# Substitutions in a minibinder against a DUF6957 domain-containing protein

Target sequence: MTNILRSVVELLGSAGDPAIGFEGSVEAAEAHAILNFAGRQYCLVREWIIVEIEVTNEYRVDLASDGLSPFVLYAADVVLHSTGKRRPGDWVRSTYQTFIIPEHVFQTRNTTYVLVGPGSRKRLPWKQ

Starting minibinder: RRLRELFEEIAEIFARNPAAFALFSAAVGEDAADIEIAGSSSPDGPHGRLEFEFDDDGLDVYVYDRDRDEFRFLFRIQ

All structures and effects on binding described here are computed predictions, not measurements.

## p.Val28Ile

Applied to the starting design, the first template, p.Val28Ile leaves predicted affinity essentially unchanged. Binder Val28, in helix 2, rests against target Met1, Ile4 and Lys127. Isoleucine only grazes Lys127, while binder Glu30 gains contact with target Tyr59.

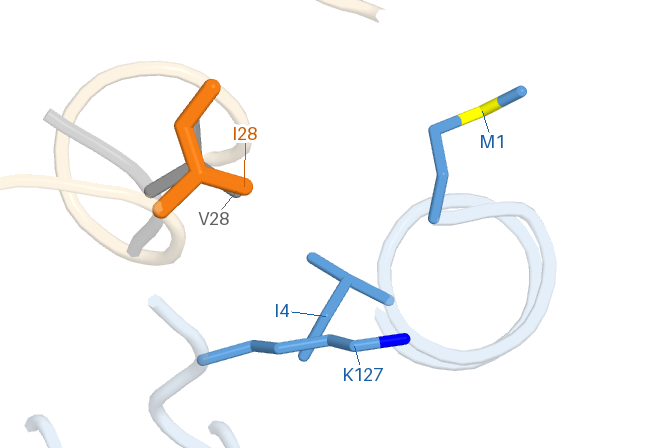
p.Val28Ile near target Met1, Ile4 and Lys127, with the old side chain gray, the new one orange and the target's residues blue. Each close-up shows one of several predicted models, with close polar atoms joined by dashes; some don't hold up in repeat predictions, and the text doesn't count them.

## p.Asp67Trp

The substitution p.Asp67Trp is about neutral for modelled binding. This loop residue trades its salt bridge with target Lys85 for packing against the same lysine, suggesting that the charge pair is dispensable.

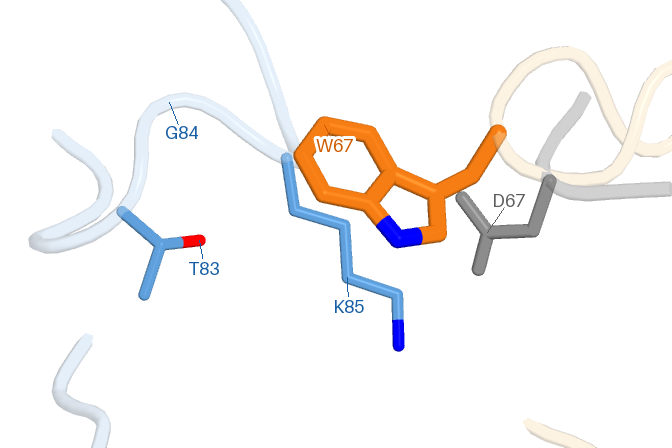
p.Asp67Trp beside target Thr83, Gly84 and Lys85.

## p.Ala20Val/p.Gly39Arg/p.Ser40Arg

The candidate bearing p.Ala20Val/p.Gly39Arg/p.Ser40Arg is predicted to bind about as tightly as the template. Val20 settles against target Val8, and Arg40 remains peripheral. In strand 1, Arg39 preserves the backbone pairing with target Trp91, so glycine is apparently not required there.

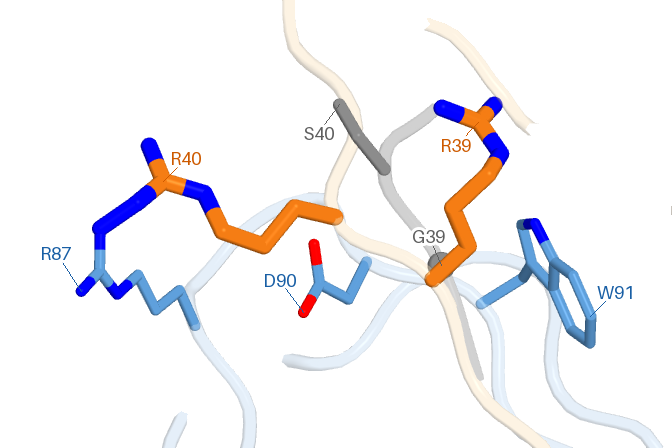
p.Gly39Arg/p.Ser40Arg near target Arg87, Asp90 and Trp91.

## p.Phe24Val/p.Ile37Arg/p.Gly39Val

Predicted affinity falls sharply with p.Phe24Val/p.Ile37Arg/p.Gly39Val, and no reliable pose emerges. In the template, Phe24 covers target Met1, Ile4, Leu5 and Val8, while Ile37 and Gly39 pair with the target's strand at Arg93 and Trp91. Lost hydrophobic bulk, positive charge beside Arg93 or crowding at position 39 could each contribute.

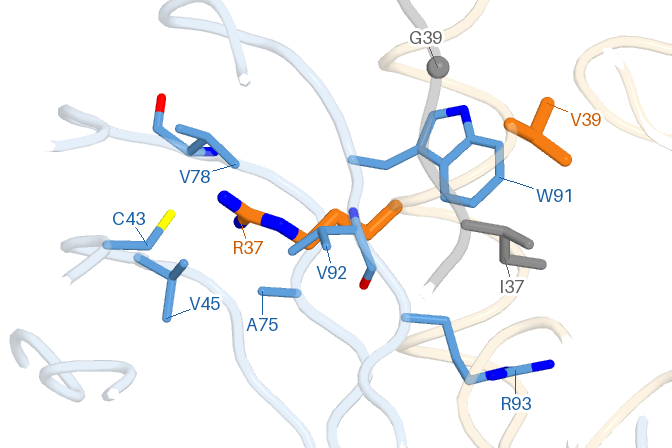
p.Ile37Arg/p.Gly39Val superposed on the template's pose, near target Trp91, Val92 and Arg93.

## p.Ala33Pro

In the prediction, p.Ala33Pro is roughly neutral. Proline retains alanine's packing from helix 3 against target Tyr96. Elsewhere, a hydrogen bond to target Trp91 and a salt bridge to target Arg86 appear without evident benefit.

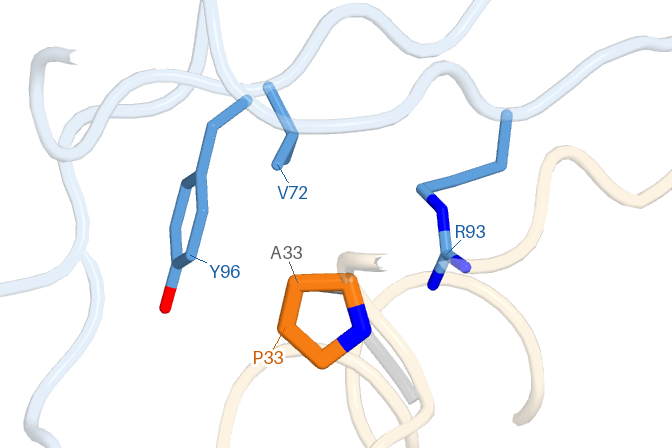
p.Ala33Pro near target Val72, Arg93 and Tyr96.

## p.Pro18Ile/p.Ala19Trp/p.Ala32Trp

The binder bearing p.Pro18Ile/p.Ala19Trp/p.Ala32Trp is expected to bind less tightly than the template. Positions 18 and 32 keep their contacts, and Trp19 adds target Leu11 and Ile49 to Leu12 and Tyr74. However, binder Ala27 exchanges its backbone pairing with target Lys127 for a bond to Trp126, so the added bulk may shift helix 2.

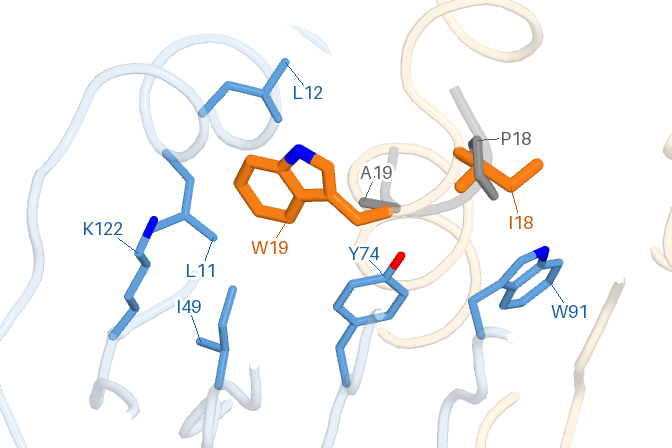
p.Pro18Ile/p.Ala19Trp among target Leu11, Leu12, Ile49, Tyr74 and Trp91.

## p.Phe24Asn/p.Ala33Leu/p.Asp34Gln

The combination p.Phe24Asn/p.Ala33Leu/p.Asp34Gln greatly lowers predicted affinity, leaving the placement uncertain. Polar asparagine seems ill suited to the hydrophobic patch that Phe24 covers. The two helix 3 substitutions, near target Tyr96, may share responsibility.

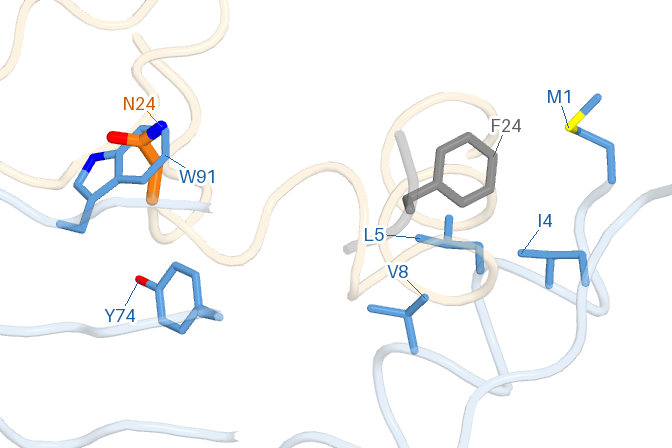
p.Phe24Asn overlaid on the template's pose, near target Met1, Ile4, Leu5 and Val8.

## p.Phe21Gln/p.Ala32Asp/p.Glu36Val

The set p.Phe21Gln/p.Ala32Asp/p.Glu36Val is a large downgrade to modelled binding, without a dependable pose. It removes the aromatic ring lying against target Trp91 and adds charge where the binder's backbone bonds to target Arg93. Valine also cannot reproduce Glu36's salt bridges to target Lys85 and Arg86 or its hydrogen bond to Tyr113. These effects cannot be separated here.

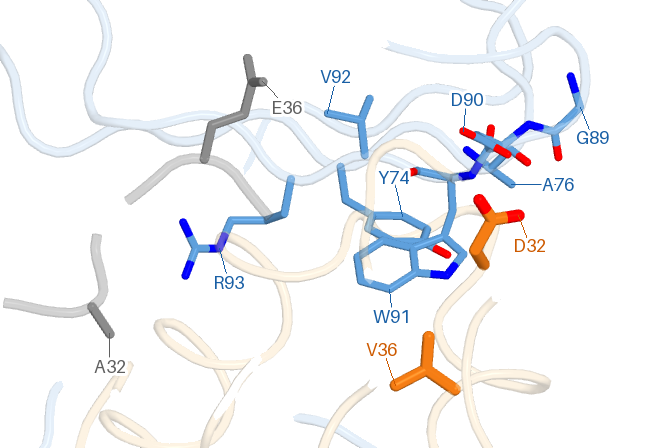
p.Ala32Asp/p.Glu36Val superposed on the template's pose, near target Trp91, Val92 and Arg93.

## p.Ser25Thr/p.Ala33Pro/p.Ser41Pro

With p.Ser25Thr/p.Ala33Pro/p.Ser41Pro, the binder is predicted to engage the target less tightly than the template does. Thr25 keeps the hydrogen bond to target Arg93, Pro33 additionally reaches Val72, and Pro41 replaces a hydrogen bond to Gly89 with packing. Since p.Ala33Pro alone is neutral, the cost probably involves the other substitutions.

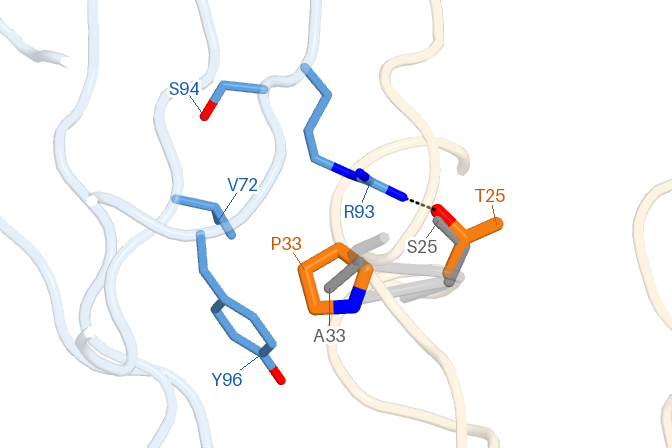
p.Ser25Thr/p.Ala33Pro near target Val72, Arg93, Ser94 and Tyr96.

## p.Ala19Val

Predicted affinity stays about the same with p.Ala19Val. Like alanine, valine lies against target Leu12 and Tyr74, so this helix 2 site seems to accept modest enlargement without rewarding it.

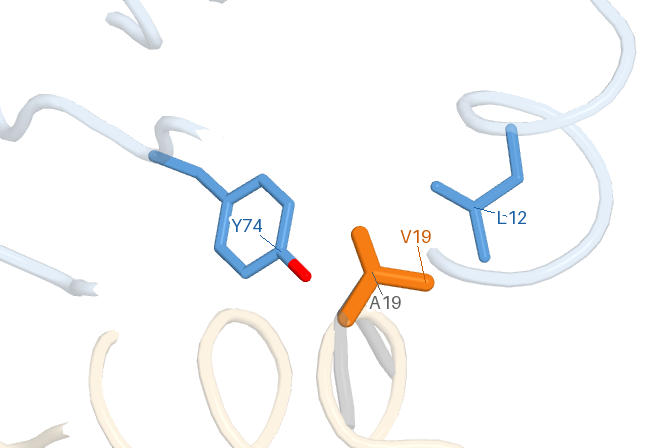
p.Ala19Val beside target Leu12 and Tyr74.

## p.Ile37Leu/p.Gly45Asp/p.Asp67Glu

The combination p.Ile37Leu/p.Gly45Asp/p.Asp67Glu is an upgrade to predicted binding and becomes the template. Leu37 preserves the packing against target Trp91 and Arg93 and the strand pairing. Loop position 45, previously without a stable contact, forms a salt bridge with target Arg87, while position 67 loses its bridge to Lys85. The new charge pair is a plausible, though untested, explanation.

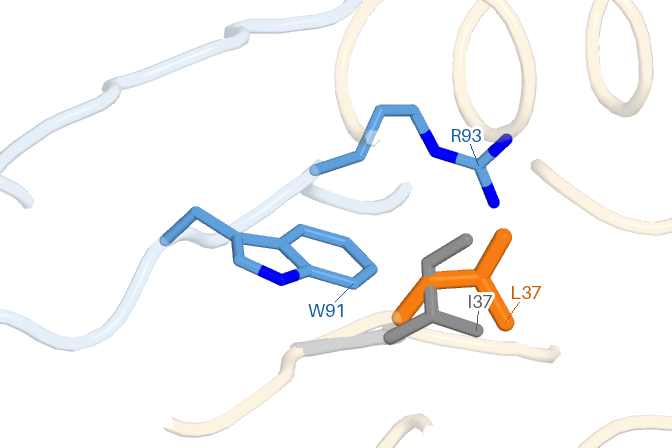
p.Ile37Leu beside target Trp91 and Arg93.

## p.Glu36Met

The candidate bearing p.Glu36Met is expected to bind far less tightly than the new template, and no convincing pose is found. Glu36, just before strand 1, contacts target Val92, forms a salt bridge with Arg86 and hydrogen-bonds to Tyr113. Methionine offers similar length without the carboxylate, implying that these polar interactions anchor the interface.

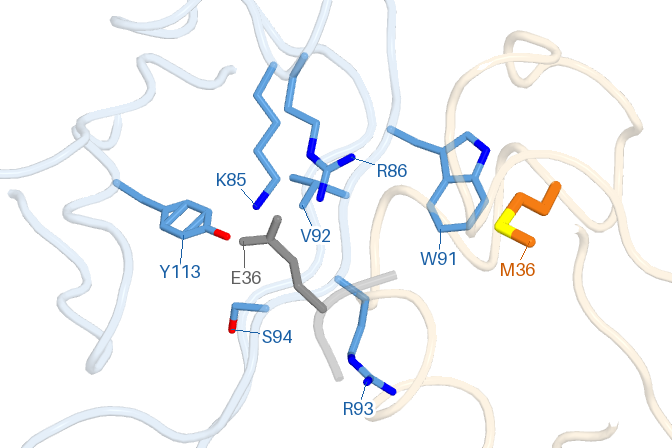
p.Glu36Met overlaid on the template's pose, near target Lys85, Arg86, Val92 and Tyr113.

## p.Ala33Ser

Computed affinity changes little with p.Ala33Ser. Serine sits against target Tyr96 as alanine and proline do, suggesting tolerance for compact side chains of differing polarity.

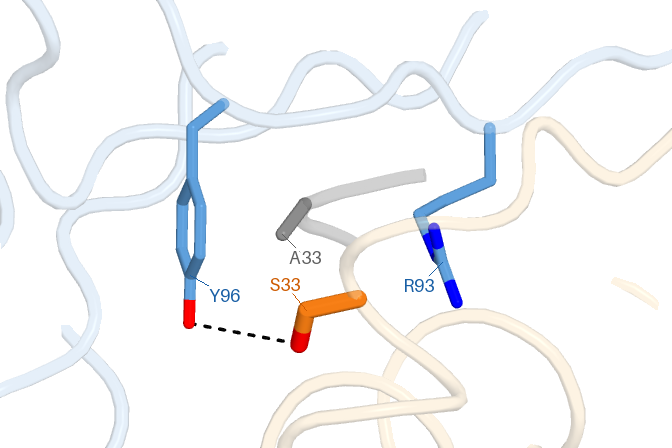
p.Ala33Ser near target Arg93 and Tyr96, with the previous binder superposed on the new pose.

## p.Leu37Lys

The substitution p.Leu37Lys is a downgrade to predicted binding. Packing and strand pairing persist, but lysine brings a positive charge close to target Arg93, and binder Phe24 loses contact with target Val8. Repulsion is the likely cause, consistent with the poor result for the Arg37 candidate.

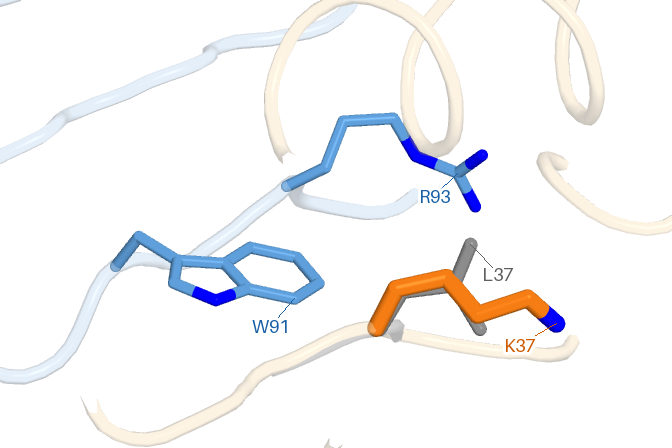
p.Leu37Lys beside target Trp91 and Arg93.

## p.Glu30Arg

The binder bearing p.Glu30Arg is predicted to bind more tightly than the template and replaces it. In helix 3, glutamate contacts only target Tyr59, whereas arginine also reaches Leu63 and forms a salt bridge with Asp66. These gains apparently outweigh the proximity of target Arg109, although several helix 2 contacts also rearrange.

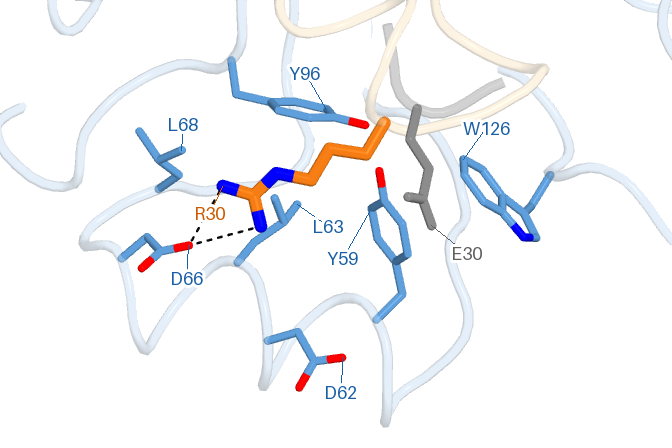
p.Glu30Arg near target Tyr59, Asp62, Leu63 and Asp66.

## p.Ala38Ser/p.Ser41Pro/p.His47Asn

Predicted affinity rises with p.Ala38Ser/p.Ser41Pro/p.His47Asn, and all three are carried forward. Ser38, in strand 1, keeps alanine's packing against target Arg86 and Val92 and adds a hydrogen bond to Arg86, while position 47 gives one up. Pro41 rests against target Gly89, which serine only brushes in the template. Credit cannot be divided, but proline at 41 is evidently not always harmful.

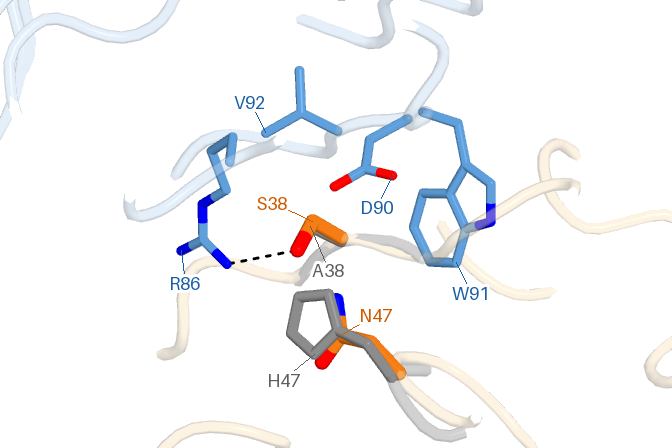
p.Ala38Ser/p.His47Asn near target Arg86, Asp90, Trp91 and Val92.

## p.Ala33Val/p.Glu36Met/p.Gly39Trp

The set p.Ala33Val/p.Glu36Met/p.Gly39Trp severely weakens modelled binding, leaving no trustworthy pose, and is discarded. It removes the carboxylate that now bonds to target Arg86, Thr111 and Tyr113. The earlier result for p.Glu36Met alone could account for this, so the effects of added bulk near target Tyr96 and Trp91 remain unresolved.

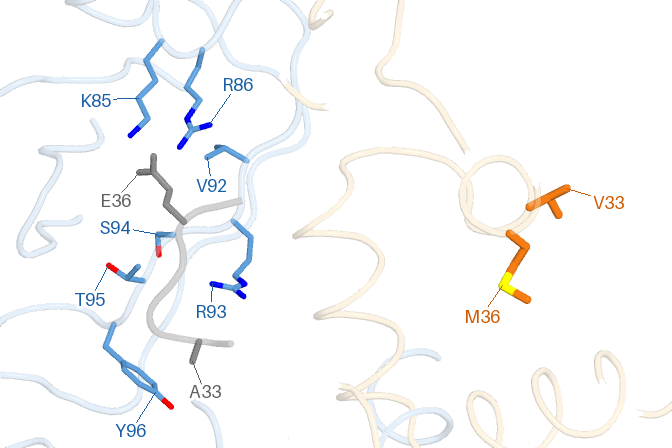
p.Ala33Val/p.Glu36Met superposed on the template's pose, near target Arg86, Val92, Arg93 and Tyr96.

## The resulting design and the target's preferences

The best design overall carries p.Glu30Arg/p.Ile37Leu/p.Ala38Ser/p.Ser41Pro/p.Gly45Asp/p.His47Asn/p.Asp67Glu. It is predicted to bind far better than the starting design, with a confidently modelled interface.

Final sequence: RRLRELFEEIAEIFARNPAAFALFSAAVGRDAADIELSGSPSPDDPNGRLEFEFDDDGLDVYVYDRERDEFRFLFRIQ

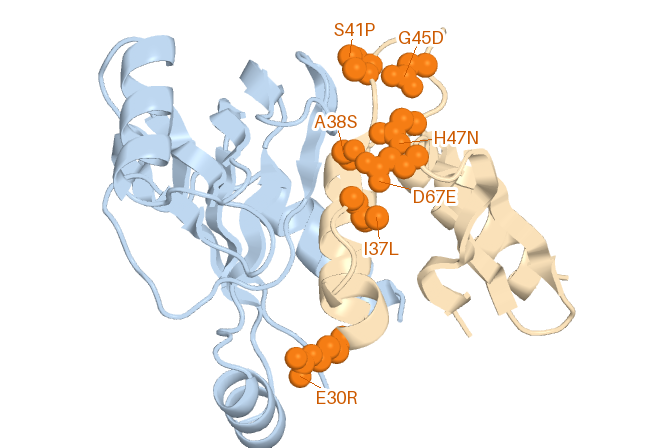
The final complex, with the target pale blue, the binder pale orange and side chains that differ from the start as orange spheres.

The predictions favor a binder that pairs strand 1 with target Trp91 and Arg93 and lays helix 2 across the neighboring hydrophobic surface. There, binder Phe21 meets target Trp91, Leu23 meets Val8, Leu12, Val51 and Tyr74, and Phe24 meets Met1, Ile4 and Leu5. Large hydrophobic side chains seem appropriate at these positions, although none is tested alone.

The clearest single-position preferences are glutamate at binder position 36 facing target Arg86 and Tyr113, an aliphatic residue at 37, and arginine at 30 facing target Asp66. Serine at 38 and aspartate at 45 complement target Arg86 and Arg87, but are supported only in combination. Binder positions 19 and 33 accept compact alternatives, and 28 and 67 appear tolerant.

The predictions argue most clearly against removing the carboxylate at 36 or placing a positive charge at 37. With less certainty, they also disfavor shrinking Phe24 or introducing several bulky residues together along helices 2 and 3.